# Designing a minibinder for SsgA

The target is sporulation protein SsgA from Lentzea aerocolonigenes.

Target sequence: MNNRTVQLSTTLRQVDRTGGVSEMSVEFGYDASDPFAIHAVFRSGTGTVHWEFSRDLLAAGLIGPSGEGDVRLRPCHDDEPHVLILLSPPSRTAEFSAPLGALADFLDRTSELVPVGDESRWIDFDTEIARLMEIID

Starting binder sequence: SFNEGLYPVFRYFIVKNGLGPERAAAFVDAAAALLQDRSLSEDEALDRFEAELRRFGFAPEDYPQMKEDFRKIWRELR

Structure prediction before any mutation:
Amino acid sequence: MNNRTVQLSTTLRQVDRTGGVSEMSVEFGYDASDPFAIHAVFRSGTGTVHWEFSRDLLAAGLIGPSGEGDVRLRPCHDDEPHVLILLSPPSRTAEFSAPLGALADFLDRTSELVPVGDESRWIDFDTEIARLMEIID
Amino acid sequence: SFNEGLYPVFRYFIVKNGLGPERAAAFVDAAAALLQDRSLSEDEALDRFEAELRRFGFAPEDYPQMKEDFRKIWRELR
Repeated sequence: MNNRTVQLSTTLRQVDRTGGVSEMSVEFGYDASDPFAIHAVFRSGTGTVHWEFSRDLLAAGLIGPSGEGDVRLRPCHDDEPHVLILLSPPSRTAEFSAPLGALADFLDRTSELVPVGDESRWIDFDTEIARLMEIID
Repeated sequence: SFNEGLYPVFRYFIVKNGLGPERAAAFVDAAAALLQDRSLSEDEALDRFEAELRRFGFAPEDYPQMKEDFRKIWRELR
């Protein structure tokens, strides 16, 4: 039963240093039981990479520049509307172009599951601390 | 492991502040090291934890809750 989840499978474009364009499959996932986070699974010829970032950060990135850390986003309307996603892990930086309309639709669907502003109702730090103490043996 | 169990405690803040998987793992390792350092007083551990929060780029508005969670764990380990 997946009526508590939202997924978007799409293709990202990446411009490499030689000016060539490569494509990468990505799956964005949202689960109402984890309402503040978007899970992204990037698939390339060399394997898969998992990222998590906040729903708020993604939503802000559709409107204007968003993020100060390893994940930064900004919208671009030069041709077809898209979102530039900059991932800056210590090993290397990568920039991807994602379709803005698809991401907006994805976020709208997540908002139908958990309205914006309601995420904190699922945050329970004391429960996580208790779970940590249980595995310390 | 302790580090694996520690990540969920701070995950909300890690995700909110946009740390990728490499920096998230590094942050959790740093926090775990401070929690397990028996030579530190509570105040010293909290001061060093706040320095780690700054180094990893967490928003200052998150410090009070993150430090409180750190303090609770620190006290449980003693």

All structures and binding outcomes described here are computed, not measured.

## Y12->F, E22->D and K72->R

In the starting binder, the first template, Y12 lies against target F36, I123 and F125. E22 hydrogen-bonds to target S91, and K72 forms a salt bridge with target D126. The variant is a poorer predicted binder. F12 and R72 preserve their contacts, but the shorter D22 loses its hydrogen bonds, a possible cause.

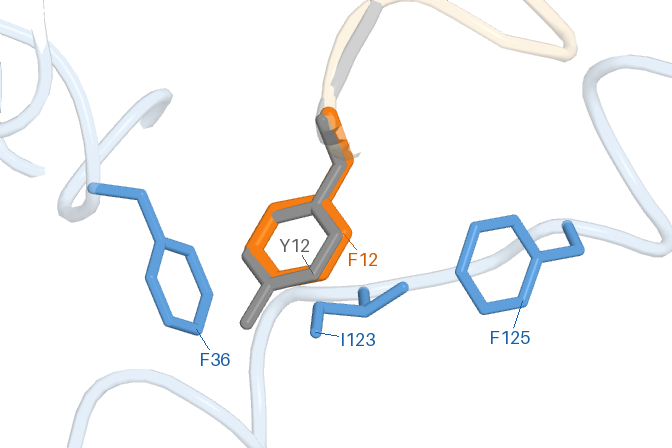
Y12->F beside target F36, I123 and F125, with the old side chain gray, the new one orange and target residues blue. In every panel, a dashed line is a polar contact in that particular model; a bond that most other predictions lack is treated as absent in the text.

## F13->W, E22->A and K72->E

Binder F13 rests on target F125, while E22 and K72 engage target S91 and D126. Predicted binding is much worse. W13 leaves F125, A22 cannot hydrogen-bond through its side chain, and E72 puts a negative charge near D126, probably turning attraction into repulsion.

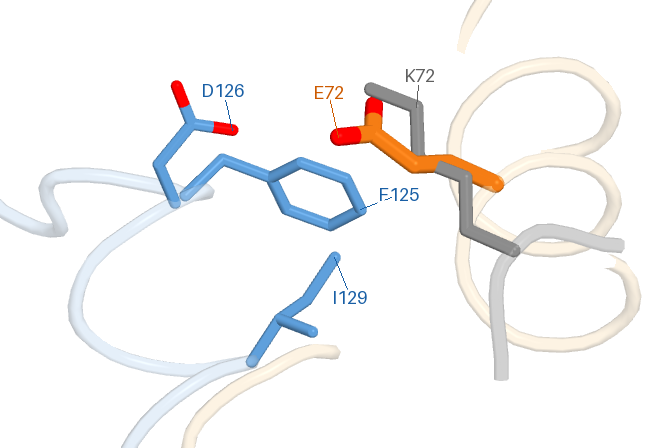
K72->E with target F125, D126 and I129.

## V15->I and S41->T

Binder V15 touches target F36, A37 and E52 through S54; S41, in a loop, has no lasting target contact. Predicted binding is essentially unchanged, and the template stays. I15 keeps all those neighbors except A37, so the extra carbon seems merely tolerated.

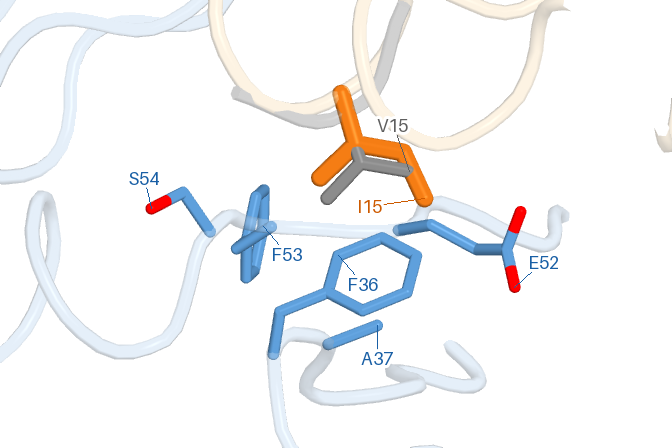
V15->I with target F36, A37, E52, F53 and S54.

## Y12->H, F13->Y and R23->L

Binder Y12 and F13, in the first helix, share target F125, and R23 pairs with target D70. This variant is predicted to bind better and becomes the template. H12 hydrogen-bonds to target D34, while Y13 and binder K16 now reach target F36. These gains may outweigh the salt bridge that L23 gives up.

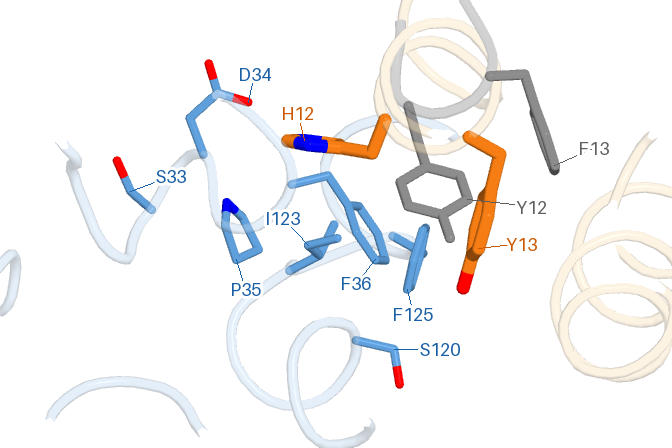
Y12->H and F13->Y with target D34, F36, I123 and F125.

## S1->R, L6->F and P8->L

Binder S1, L6 and P8 only graze target I135, L132 and E128, respectively. The calculation strongly disfavors the variant. The larger side chains remain just as peripheral, so the contacts do not explain the loss.

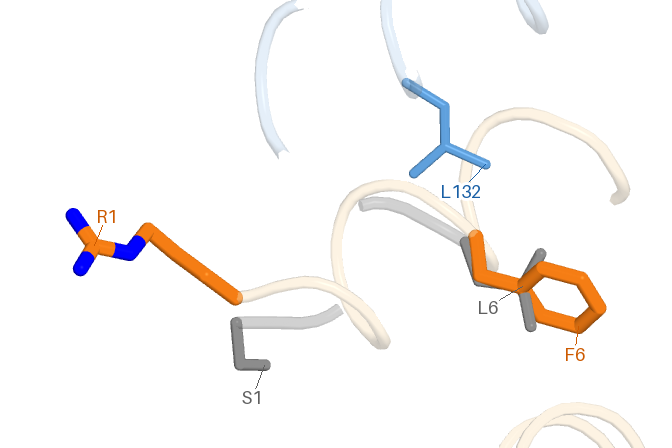
S1->R and L6->F near target L132, with the old binder laid onto the new pose.

## L6->F and E76->N

Binder L6 brushes target L132, and E76, in the fourth helix, leans on target M133. The result is expected to be a much weaker binder. Both contacts persist, leaving no clear cause. L6->F is shared with the previous variant, making it a suspect, though it is never tested alone.

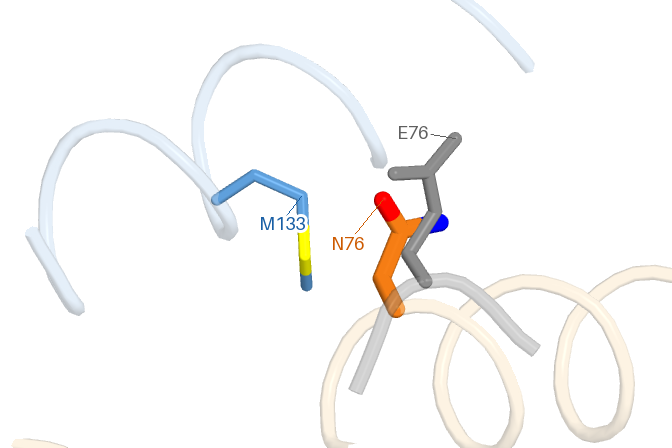
E76->N beside target M133.

## P8->N and H12->Y

Binder P8 skims target E128, and H12 hydrogen-bonds to target D34. These replacements are expected to reduce affinity sharply. Y12 regains target F125 but loses D34, and binder K16 leaves target F36. The larger ring may shift the helix unfavorably, although N8 could also contribute.

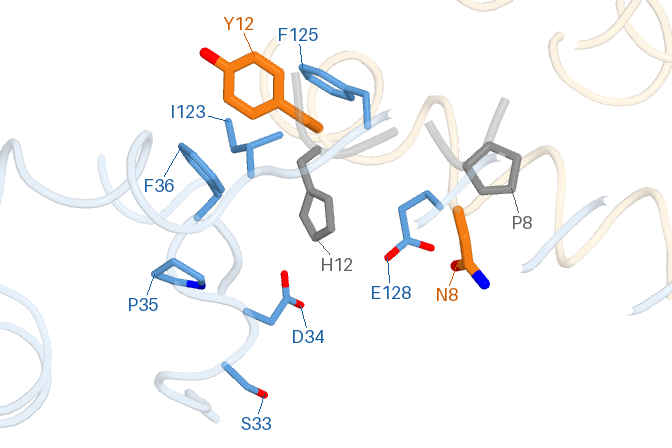
H12->Y and P8->N with target D34, F36, I123, F125 and E128.

## K16->F, Q65->R and E76->R

Binder K16, Q65 and E76 contact target F36, F125 and M133, respectively. The variant is a far poorer predicted binder. The model cannot place it reliably on the target, so its contacts cannot be interpreted.

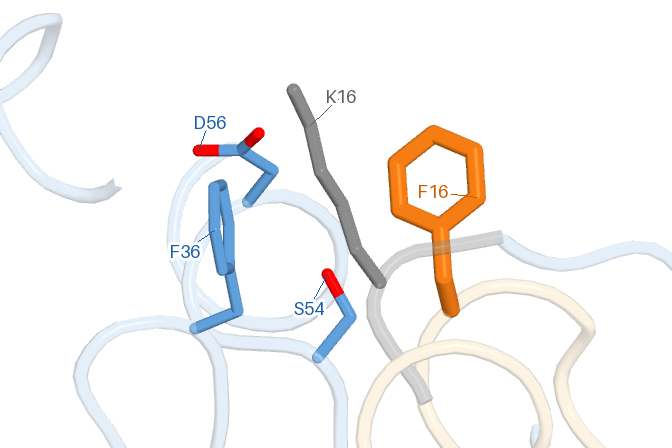
K16->F with target F36, S54 and D56.

## F2->L, K16->R and E76->R

Binder F2 covers target L132 and I136, K16 meets target F36, and E76 meets target M133. The combination is predicted to bind worse. R16 gains a salt bridge to target D56 and R76 retains M133, but L2 no longer reaches I136. Reduced hydrophobic coverage may be the cost.

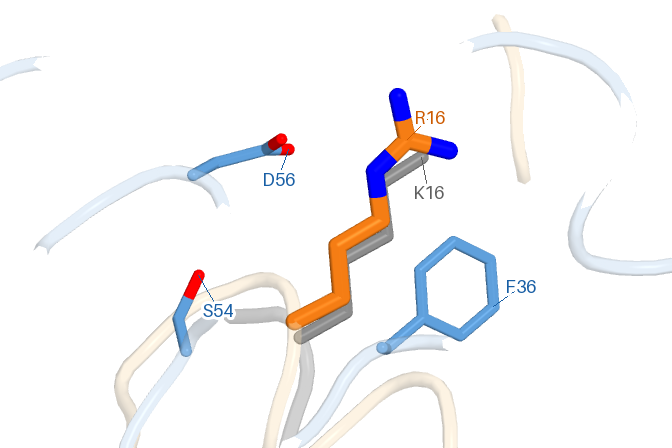
K16->R with target F36, S54 and D56.

## Y13->K, D69->A and I73->V

Binder Y13 spans target F36 and F125. D69 touches target F125 and I129, near the like charge of D126, and I73 contacts target I129, L132 and M133. A much weaker binder is expected. K13 hydrogen-bonds to target S120 but loses F36, A69 loses I129, and V73 loses M133. Thinner nonpolar packing plausibly outweighs any relief of repulsion.

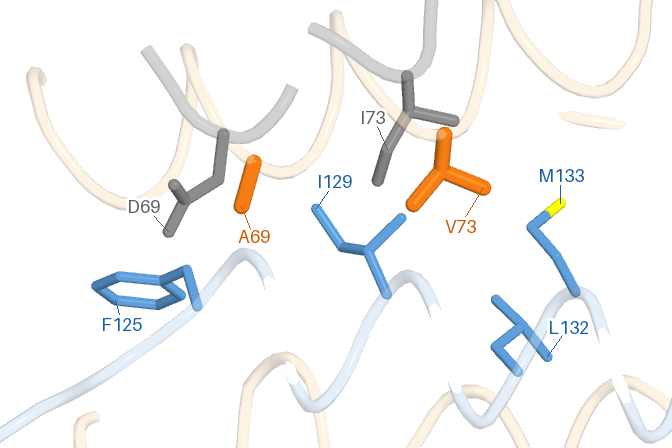
I73->V and D69->A with target F125, I129, L132 and M133.

## H12->P, V15->I and G18->S

Binder H12 engages target D34, F36 and I123, V15 now touches only target A37, and G18, in a loop, has no stable partner. The calculation favors this variant, which becomes the template. P12 retains F36 and I123 without the D34 hydrogen bond, I15 adds target F36 and E52, and S18 grazes target S54 and L57. Binder K16 gains a backbone hydrogen bond with S54. Compact proline may let the helix settle more snugly, but no replacement can be credited alone.

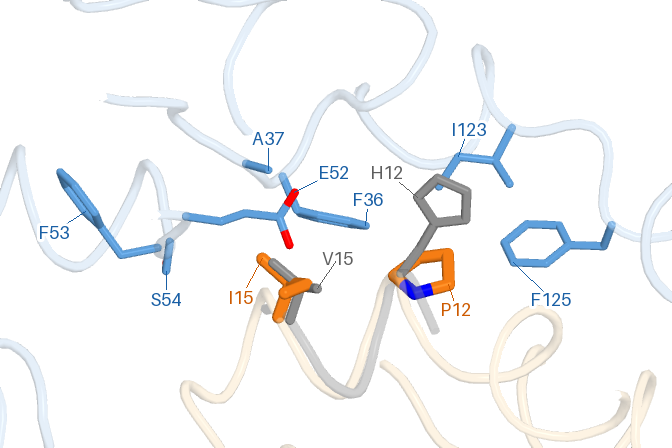
H12->P and V15->I with target F36, A37, E52 and I123.

## R11->H, K16->R and L77->M

Binder R11 forms salt bridges with target D34 and E52, K16 contacts target F36 and S54, and L77 brushes target I136. Predicted binding is worse. R16 again pairs with target D56, but loses the S54 bond, and M77 stays peripheral. The shorter, mostly neutral H11 forfeits both salt bridges, the likeliest penalty.

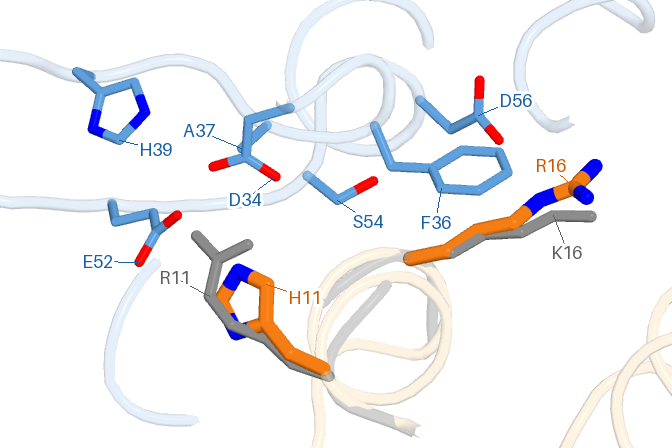
K16->R and R11->H with target D34, F36, E52 and D56.

## K16->R and D69->V

Binder K16 contacts target F36 and S54, while D69 lies against target F125 and I129. This pair is expected to enhance affinity and is carried into the template. R16 keeps both contacts and adds the salt bridge to target D56. V69 touches only F125, but removes a charge from a hydrophobic patch. Both changes may help; the earlier R16 variants suggest that its salt bridge cannot offset losses elsewhere.

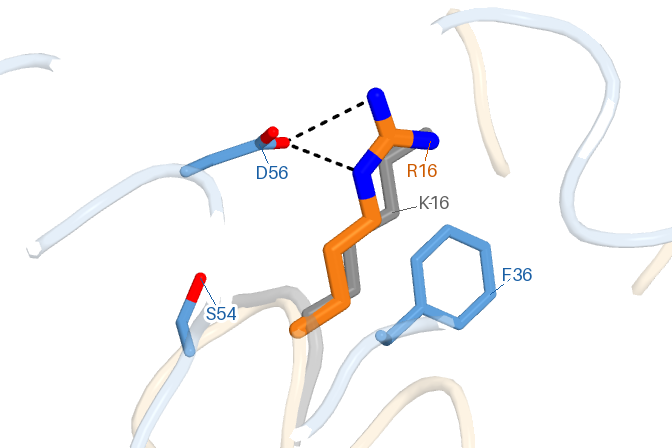
K16->R with target F36, S54 and D56.

## R11->N, I15->R and K72->H

Binder R11 pairs with target D34 and E52, I15 touches target A37, and K72 pairs with target D126. The variant is predicted to bind far worse. R15 takes over both acidic partners from N11, but H72 loses its salt bridge and binder R16 loses its bond to target S54. Relocating the arginine apparently does not compensate.

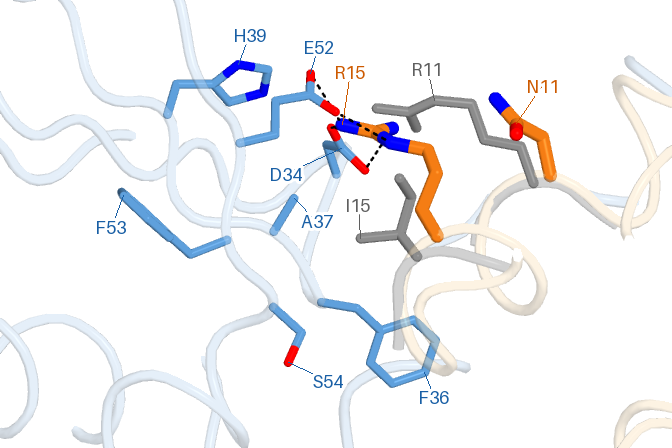
I15->R and R11->N with target D34, A37 and E52.

## G5->Q, Y13->L and S18->K

Binder G5 skirts target L132 and I135, Y13 spans target F36 and F125, and S18 grazes target S54 and L57. The calculation disfavors this variant. Q5 settles against I135, K18 against L57, and L13 keeps both phenylalanines. Losing aromatic packing at position 13, or the bond between binder R16 and S54, may outweigh the added contacts.

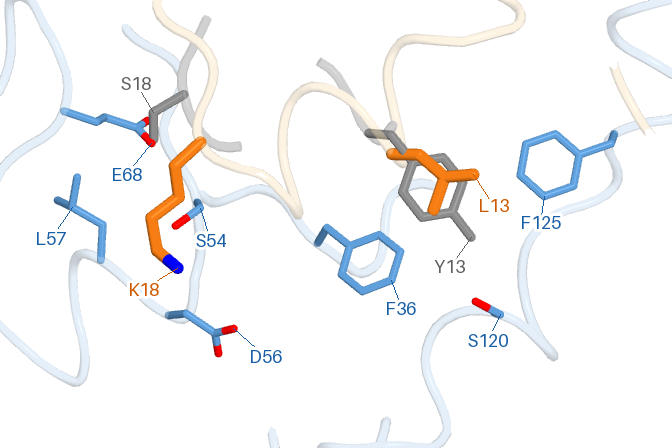
Y13->L and S18->K with target F36, S54, L57 and F125.

## P12->Y, Y13->F and I15->F

Binder P12 and Y13 both touch target F36, and I15 sits against target A37. This variant is expected to be a far weaker binder. F15 reaches F36, but Y12 and F13 lose it, with Y12 lying toward target E119 and S120. Binder R16 loses its bond to target S54. Crowding by the added rings is a plausible cause.

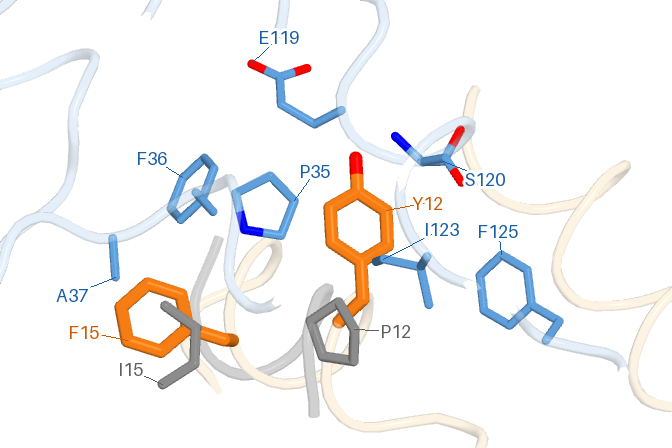
P12->Y and I15->F with target F36, A37, E119, S120 and I123.

## The best design and what the target wants

The best design carries Y12->P, F13->Y, V15->I, K16->R, G18->S, R23->L and D69->V. It is a far better predicted binder than the starting design, with a confidently modelled interface.

Final binder sequence: SFNEGLYPVFRPYIIRNSLGPELAAAFVDAAAALLQDRSLSEDEALDRFEAELRRFGFAPEDYPQMKEVFRKIWRELR

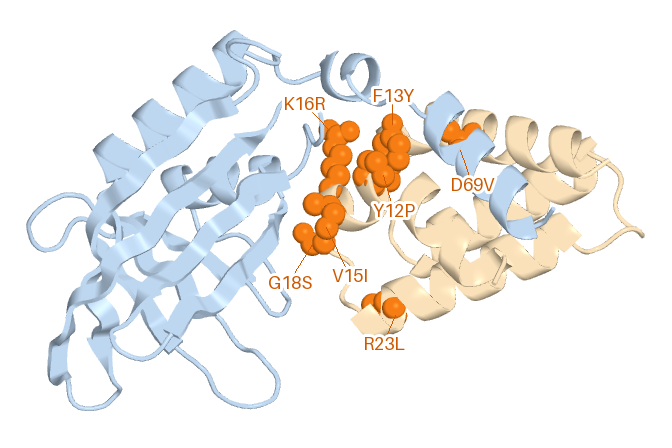
The whole final complex, with the target pale blue, the binder pale orange and side chains that differ from the start as orange spheres.

The binder's first and fourth helices carry the interface. Around target F36, I123 and F125, the predictions favor compact proline at binder position 12, tyrosine at 13 and valine at 69, with a branched aliphatic residue at 15 beside target A37. Along target I129, L132, M133 and I136, they favor keeping the large hydrophobic binder residues F2 and I73.

The favored designs also meet the target's acids with long, positive side chains: binder R11 for D34 and E52, R16 for D56, and K72 for D126.

The predictions argue against giving up those charges, placing an acid near target D126, returning to a bulky ring at binder position 12, or trimming hydrophobic contacts. Variants replacing binder L6, P8 or E76 are also disfavored, for unclear reasons. Because every variant combines replacements, these preferences remain inferences about individual positions.